# Shaping a minibinder for an AAA family ATPase

The target, an AAA family ATPase from unclassified Caldilineaceae (possibly a single domain): MQHPLIKVVGVSAAGKSTLVATLEQLGMRARCTGQEHSYVKDMWRRLHPPDILIYLHADLGTQLSRRPWGRYTEAGHREELARLAHALAHADLVIETSPMTKQEVVQTVRRFLDDRHTSNIRCASQG

The starting 86-residue minibinder: GKIFELLLENLNEVFSEDFLMKLKNRFEPDEYEPFVDEDGKPVLLMEYKDPDSVSFDDVEDFLKKNLKGKFILDMASEGYYLVRIQ

The site is mostly loop. Target Val40, Met43 and Leu47 offer a hydrophobic patch to four binder strands, with target Arg31, Asp42 and Arg46 supplying charge nearby. Every structure and outcome here is computed, not measured.

Each candidate mutates the parent sequence, the best binder so far, and replaces it only by outperforming it.

## The hydrophobic patch and its borders

Problem: Glutamate 38 to aspartate accompanies alanine 76 to lysine. Glu38 hydrogen-bonds to target His86 near Asp42; Ala76 touches target Ser38 and Met43. Does binding improve?

Solution: No, predicted binding declines, and no reliable arrangement emerges. Lysine may crowd the interface, while aspartate keeps a negative charge near target Asp42.

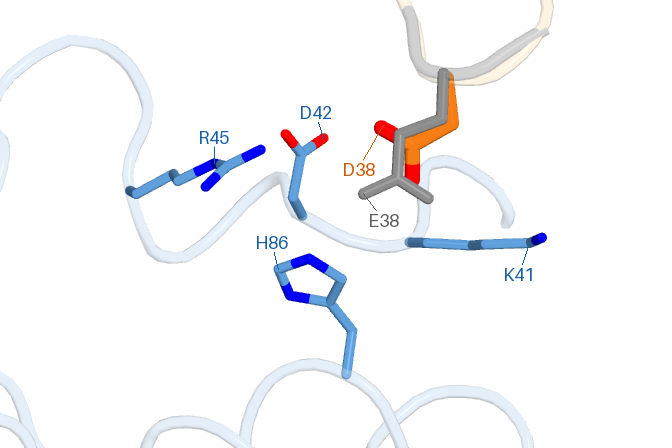
Glutamate 38 (gray) to aspartate (orange), overlaid on the parent pose, with target Lys41, Asp42, Arg45 and His86 (blue). Each close-up shows one of several predicted models, with close polar atoms joined by dashes; the description keeps to bonds found in a majority of the models.

Problem: Asp74 touches target Tyr39, and Leu82 meets target Val40 and Met43. Does aspartate 74 to glycine with leucine 82 to isoleucine change the binder's hold?

Solution: Not really; the predicted hold is similar. Gly74 loses its contact, Ile82 meets target Ser38 and Met43, and binder Leu45 and Tyr80 gain packing. Gains may offset losses.

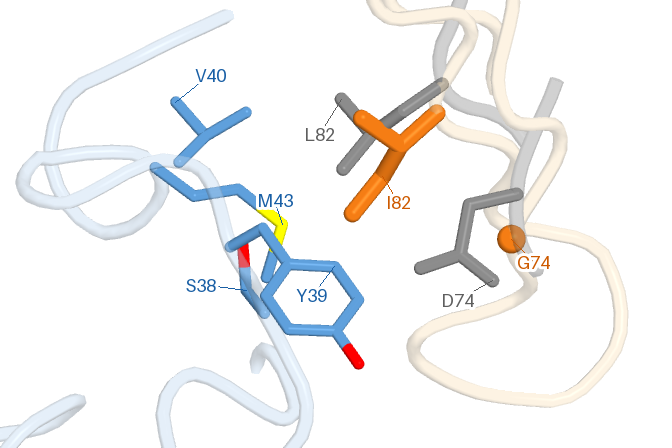
Leucine 82 to isoleucine and aspartate 74 to glycine, with target Ser38, Tyr39, Val40 and Met43.

Problem: Leu45 rests against target Met43 and Leu47. Is leucine 45 to tryptophan a help or a liability?

Solution: A predicted liability, with no dependable docking. The large indole probably cannot fit where leucine does.

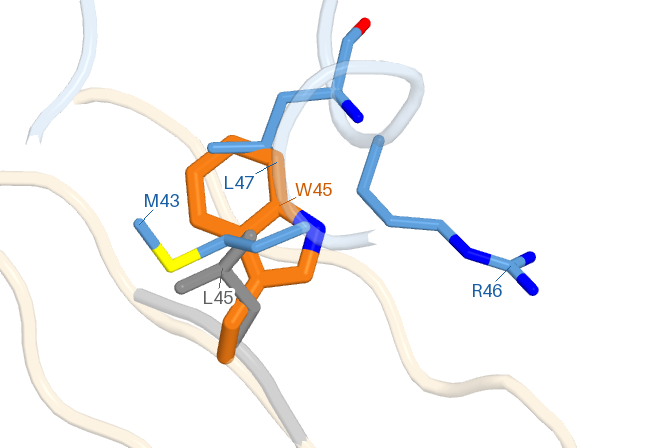
Leucine 45 to tryptophan, overlaid beside target Met43, Arg46 and Leu47.

Problem: Tyr32 grazes target Leu47, while Ala76 meets target Ser38 and Met43. Should we worry about tyrosine 32 to methionine with alanine 76 to glutamine?

Solution: Yes, binding is predicted to worsen, and placement becomes uncertain. A long side chain at 76 is again suspect, though neither mutation is isolated.

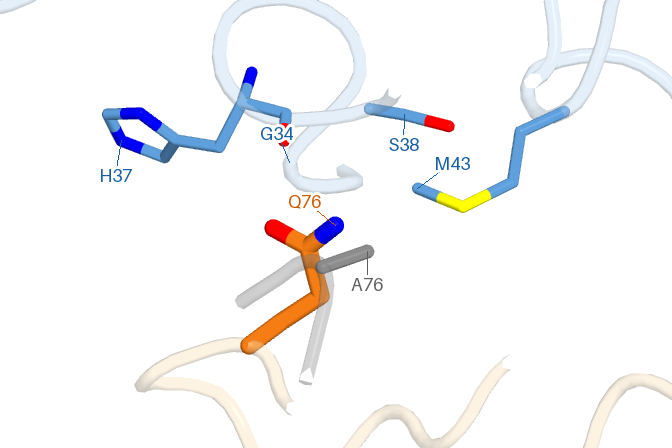
Alanine 76 to glutamine, overlaid beside target Gly34, His37, Ser38 and Met43.

Problem: Ile72 has no lasting target contact. Does isoleucine 72 to aspartate improve on the parent sequence?

Solution: No, predicted binding is on a par. Asp72 also makes no consistent contact, which probably explains why the charge is tolerated.

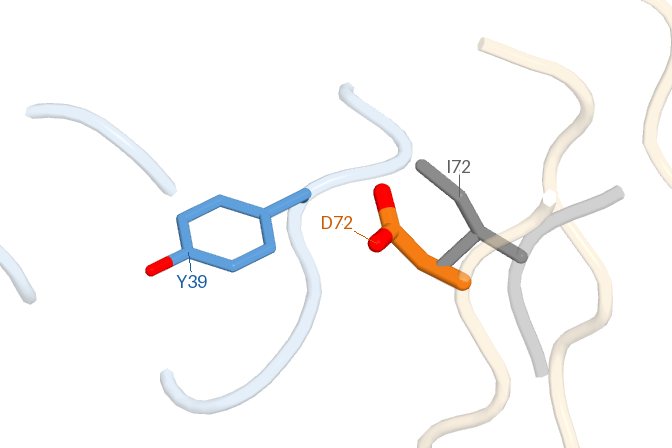
Isoleucine 72 to aspartate, with target Tyr39.

## The first strand and nearby loops

Problem: Phe35 lies against target Val40 and Arg46; Tyr80 brushes target Cys32 and Leu47. Does phenylalanine 35 to tyrosine with tyrosine 80 to threonine alter the hold?

Solution: Yes, the predicted hold weakens greatly, leaving no trustworthy pose. The added hydroxyl at 35 may be costly to bury, although losing the ring at 80 could contribute.

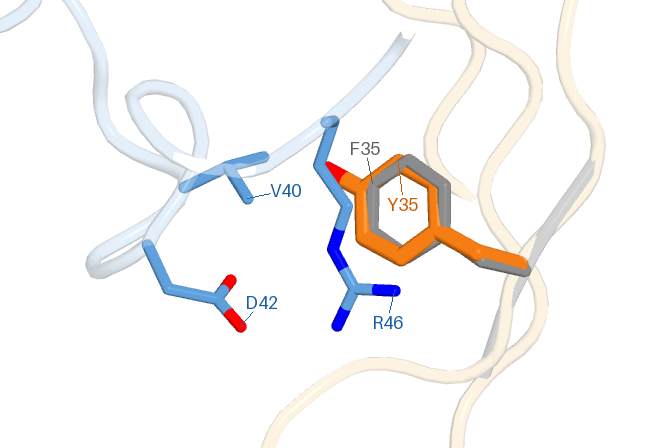
Phenylalanine 35 to tyrosine, overlaid beside target Val40, Asp42 and Arg46.

Problem: Phe35 and Leu82 both cover target Val40. Does phenylalanine 35 to serine with leucine 82 to isoleucine help or hurt?

Solution: It hurts predicted binding, and the docking is unresolved. Ile82 is tolerated in an earlier pairing, so the missing phenyl ring is the likelier cause.

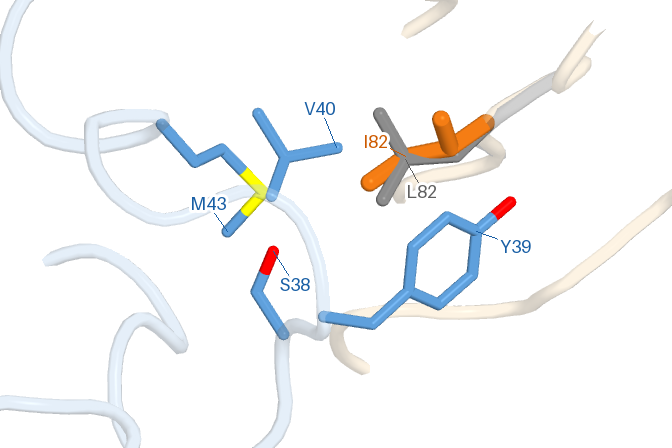
Leucine 82 to isoleucine, overlaid beside target Ser38, Tyr39, Val40 and Met43.

Problem: Asp37 makes no consistent target contact. Is aspartate 37 to serine cause for concern?

Solution: No, it is expected to enhance binding, and Ser37 joins the parent sequence. Serine has no regular partner either, but binder Arg84 now reaches target Val40. The contacts do not clearly explain the gain.

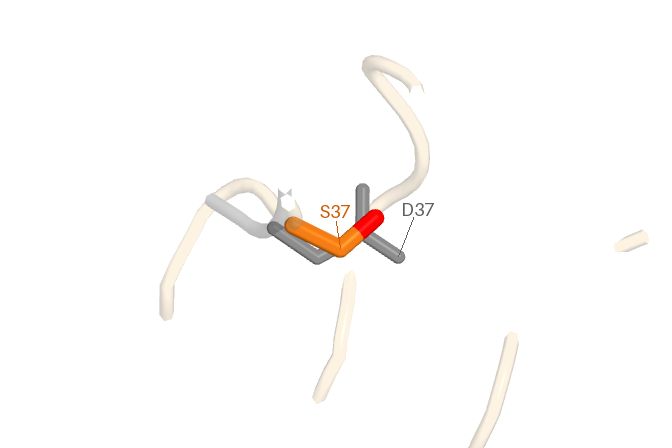
Aspartate 37 to serine, with no target residue near enough to draw.

Problem: Glu38 now also forms a salt bridge with target Arg45; Ala76 still meets target Ser38 and Met43. Does glutamate 38 to lysine with alanine 76 to leucine improve binding?

Solution: No, predicted binding falls sharply, with no reliable placement. Lysine may repel target Arg45, and leucine may be too bulky.

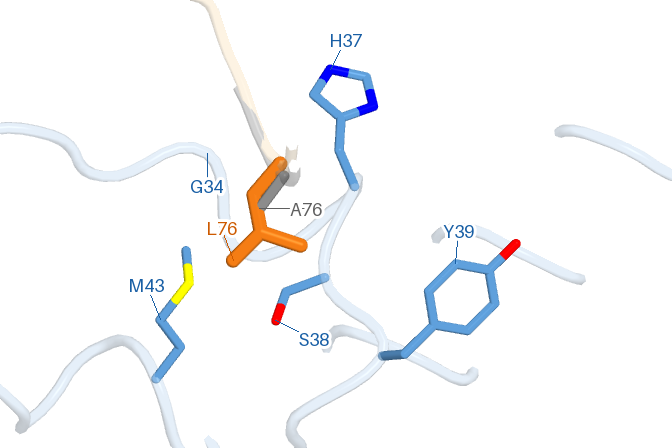
Alanine 76 to leucine, overlaid beside target His37, Ser38 and Met43.

Problem: Tyr32 skims target Leu47, and Ala76 touches target Ser38 and Met43. Does tyrosine 32 to threonine with alanine 76 to asparagine change the hold?

Solution: Yes, the modelled hold loosens. Thr32 still skims target Leu47, but Asn76 trades packing for a hydrogen bond to the backbone of target Thr33. Binder Glu38 loses its salt bridge, and binder Leu82 and Arg84 leave target Met43 and Val40, respectively. The new bond apparently cannot repay these losses.

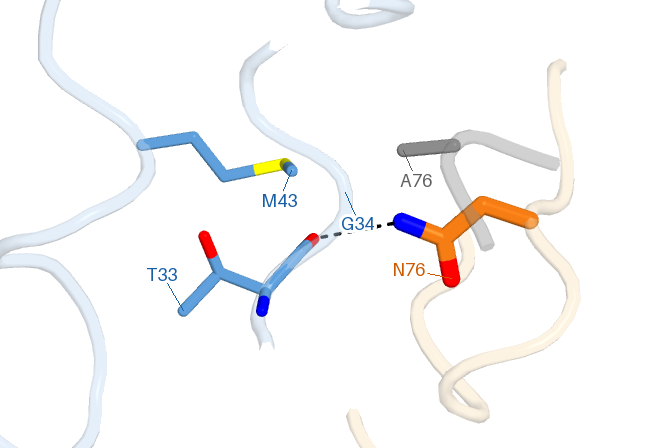
Alanine 76 to asparagine, the parent overlaid on the new pose, with target Thr33, Gly34 and Met43.

## The face of the sheet

Problem: Phe35 covers target Val40 and Arg46; Leu45 covers target Met43, Arg46 and Leu47. Is phenylalanine 35 to aspartate with leucine 45 to lysine an asset or a liability?

Solution: A severe predicted liability, without a dependable pose. Burying charges against this greasy patch probably costs too much lost hydration.

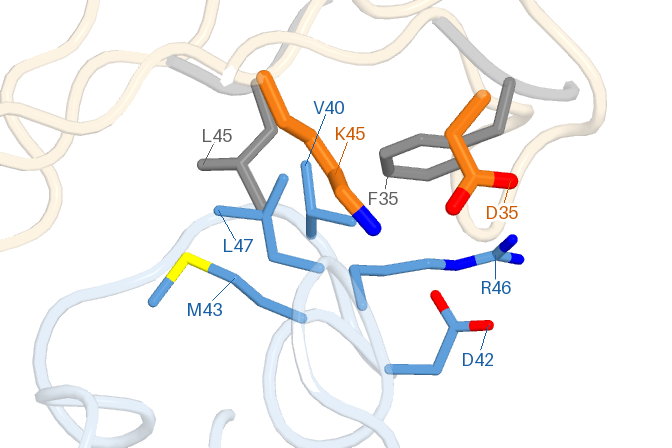
Phenylalanine 35 to aspartate and leucine 45 to lysine, overlaid beside target Val40, Met43, Arg46 and Leu47.

Problem: Glu33 forms a salt bridge with target Arg46 and hydrogen-bonds to target Leu47's backbone; Val43 touches target Val40. Should glutamate 33 to alanine with valine 43 to alanine worry us?

Solution: Yes, predicted binding is far worse, and placement is uncertain. Alanine cannot supply those polar bonds and offers less packing surface; either loss could be responsible.

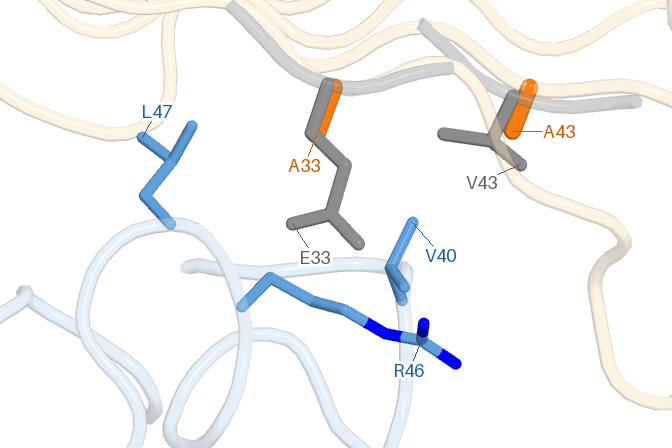
Glutamate 33 to alanine and valine 43 to alanine, overlaid beside target Val40, Arg46 and Leu47.

Problem: Tyr80 lightly touches target Arg31, Cys32 and Leu47. Does tyrosine 80 to tryptophan improve binding?

Solution: No, computed binding drops steeply, with no convincing docking. Light contact need not mean spare room: the wider ring may not fit.

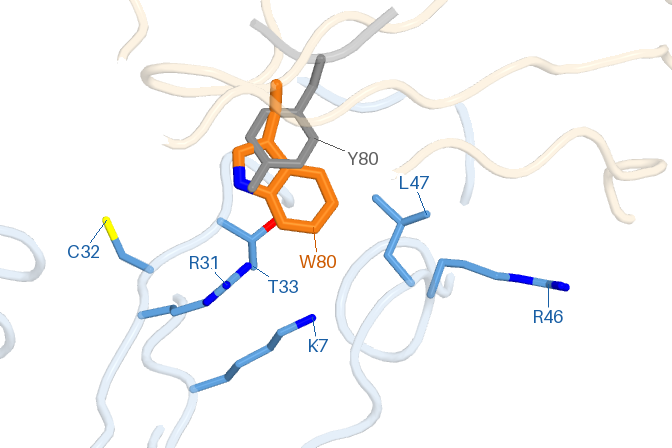
Tyrosine 80 to tryptophan, with target Arg31, Cys32, Thr33 and Leu47.

## The loops and adjoining strands

Problem: Glu38 pairs with target Arg45 and His86 but sits near target Asp42; Leu82 meets target Val40 and Met43. Does glutamate 38 to isoleucine with leucine 82 to isoleucine alter the hold?

Solution: Yes, the predicted hold strengthens, and both mutations carry forward. Ile38 lies against target Lys41, Asp42 and His86, while Ile82 keeps target Met43. Binder Glu78 and Tyr80 gain packing as Ala76 loses some. Replacing charge repulsion with nonpolar contact at 38 plausibly helps, though the credit belongs to the pair.

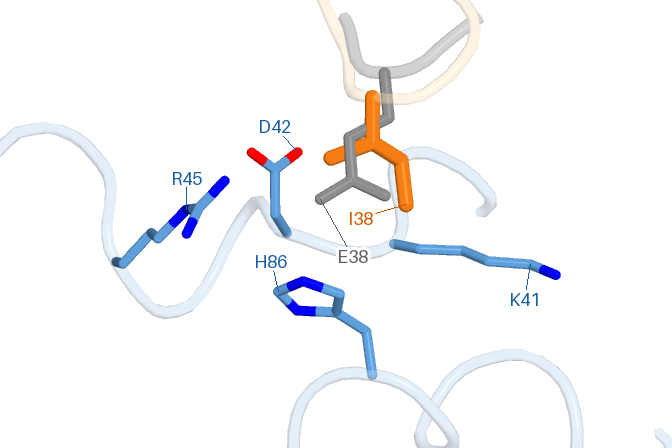
Glutamate 38 to isoleucine, with target Lys41, Asp42, Arg45 and His86.

Problem: Ser77 grazes target Gly34 and His37; Glu78 rests on target Cys32 and Thr33. Does serine 77 to threonine with glutamate 78 to threonine help or hinder?

Solution: It hinders predicted binding. Thr77 only brushes target Gly34, and Thr78 loses its contacts. Binder Leu45 gains target Arg46, but binder Glu31 slips from target Leu47. Threonine may be too short at 78.

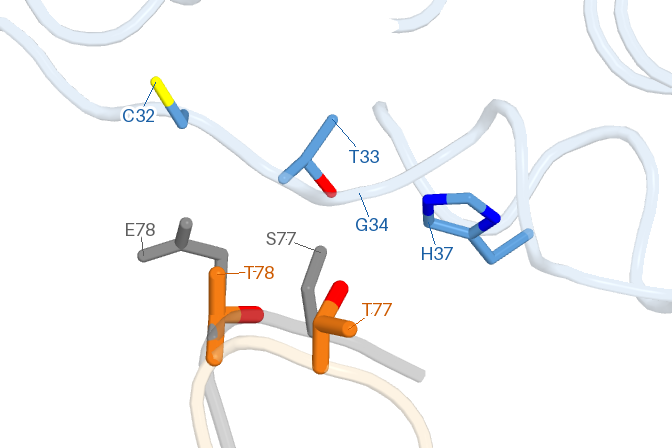
Glutamate 78 to threonine and serine 77 to threonine, with target Cys32, Thr33, Gly34 and His37.

Problem: Leu45 meets target Met43 and Leu47; Glu47 forms a salt bridge with target Arg31 and a hydrogen bond with target His48. Should we fear leucine 45 to tyrosine with glutamate 47 to lysine?

Solution: Yes, binding is predicted to worsen greatly, with no settled arrangement. Tyrosine may crowd the patch, and lysine probably repels target Arg31.

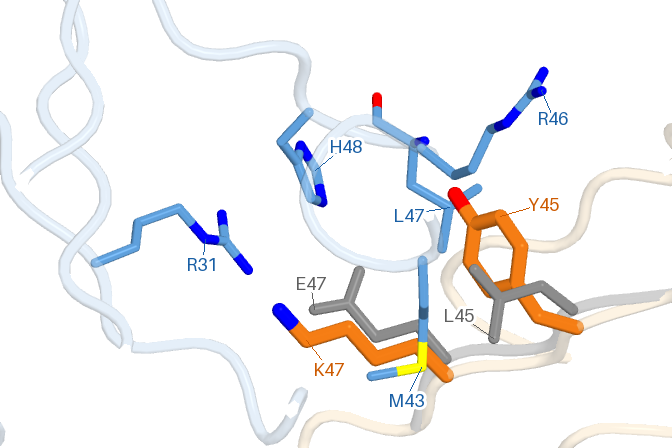
Leucine 45 to tyrosine and glutamate 47 to lysine, overlaid beside target Arg31, Met43, Leu47 and His48.

Problem: Ala76 and Ser77 now only skim target Gly34 and His37, with Ala76 also grazing target Met43. Does alanine 76 to proline with serine 77 to glycine improve binding?

Solution: Yes, predicted binding improves greatly, and both enter the parent sequence. Pro76 nestles against target His37 and Met43, while Gly77 has no lasting contact. Binder Tyr80 hydrogen-bonds to target Arg31, and binder Leu45 and Ile82 reach target Arg46 and Val40, respectively. Rigid proline beside flexible glycine may form a turn that seats the sheet better.

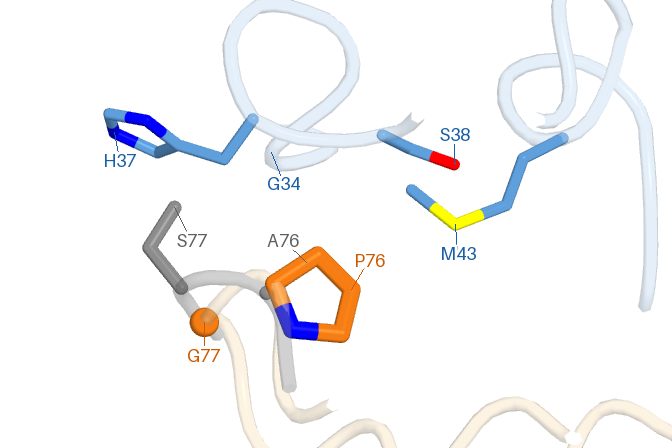
Alanine 76 to proline and serine 77 to glycine, with target Gly34, His37, Ser38 and Met43.

Problem: Phe35 covers target Val40 and Arg46; Ile82 covers target Val40 and Met43. Does phenylalanine 35 to valine with isoleucine 82 to leucine change the hold?

Solution: Yes, the predicted hold is far weaker, and the pose is unreliable. Leu82 serves in earlier parents, suggesting that valine is too small to replace the ring.

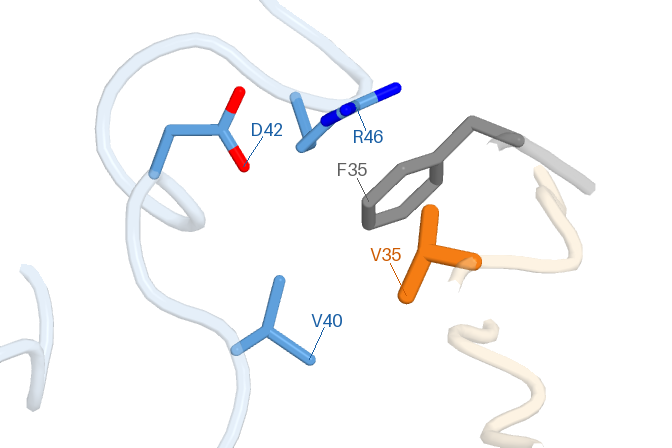
Phenylalanine 35 to valine, with target Val40, Asp42 and Arg46.

Problem: Glu31 brushes target Leu47 and His48; Phe35 rests on target Val40 and Arg46. Is glutamate 31 to tyrosine with phenylalanine 35 to tyrosine a benefit or a liability?

Solution: A large predicted liability, with no credible docking. Both candidates carrying Tyr35 fare badly, which implicates its hydroxyl without isolating it.

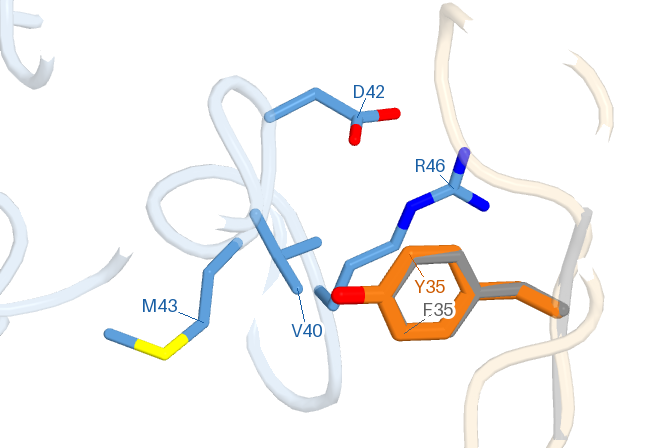
Phenylalanine 35 to tyrosine, overlaid beside target Val40, Asp42, Met43 and Arg46.

## The whole interface

The best design carries Ser37, Ile38, Pro76, Gly77 and Ile82. Its interface is confidently modelled, and its predicted binding far exceeds the starting design's.

Its sequence: GKIFELLLENLNEVFSEDFLMKLKNRFEPDEYEPFVSIDGKPVLLMEYKDPDSVSFDDVEDFLKKNLKGKFILDMPGEGYYIVRIQ

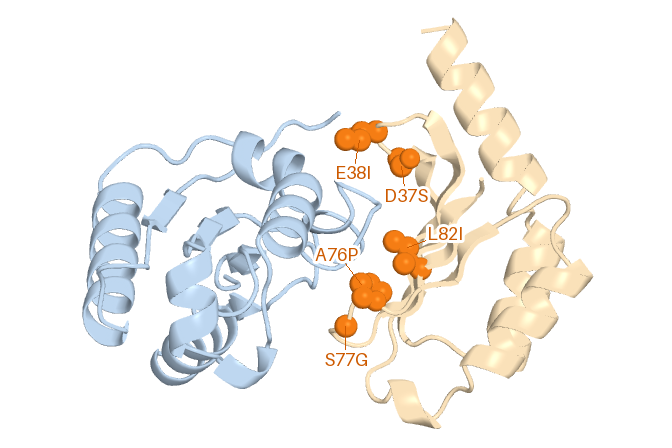
The final complex, target pale blue and binder pale orange, with side chains that differ from the start as orange spheres.

The predictions favor a closely fitted hydrophobic center: binder Phe35, Val43, Leu45 and Ile82 over target Val40, Met43 and Leu47, with binder Arg84 also against Val40. Around it they favor polar partners for the target's arginines: binder Glu33 for Arg46, and binder Glu47 and Tyr80 for Arg31. At the binder's edges, they prefer serine at 37, nonpolar isoleucine at 38, compact proline and glycine at 76 and 77, and glutamate's reach at 78.

They disfavor tryptophan at 45 or 80. On the less certain evidence of paired mutations, they also argue against replacing Phe35, placing long side chains at 76, putting lysine at 45 or 47, and trimming 33 and 43 together to alanine.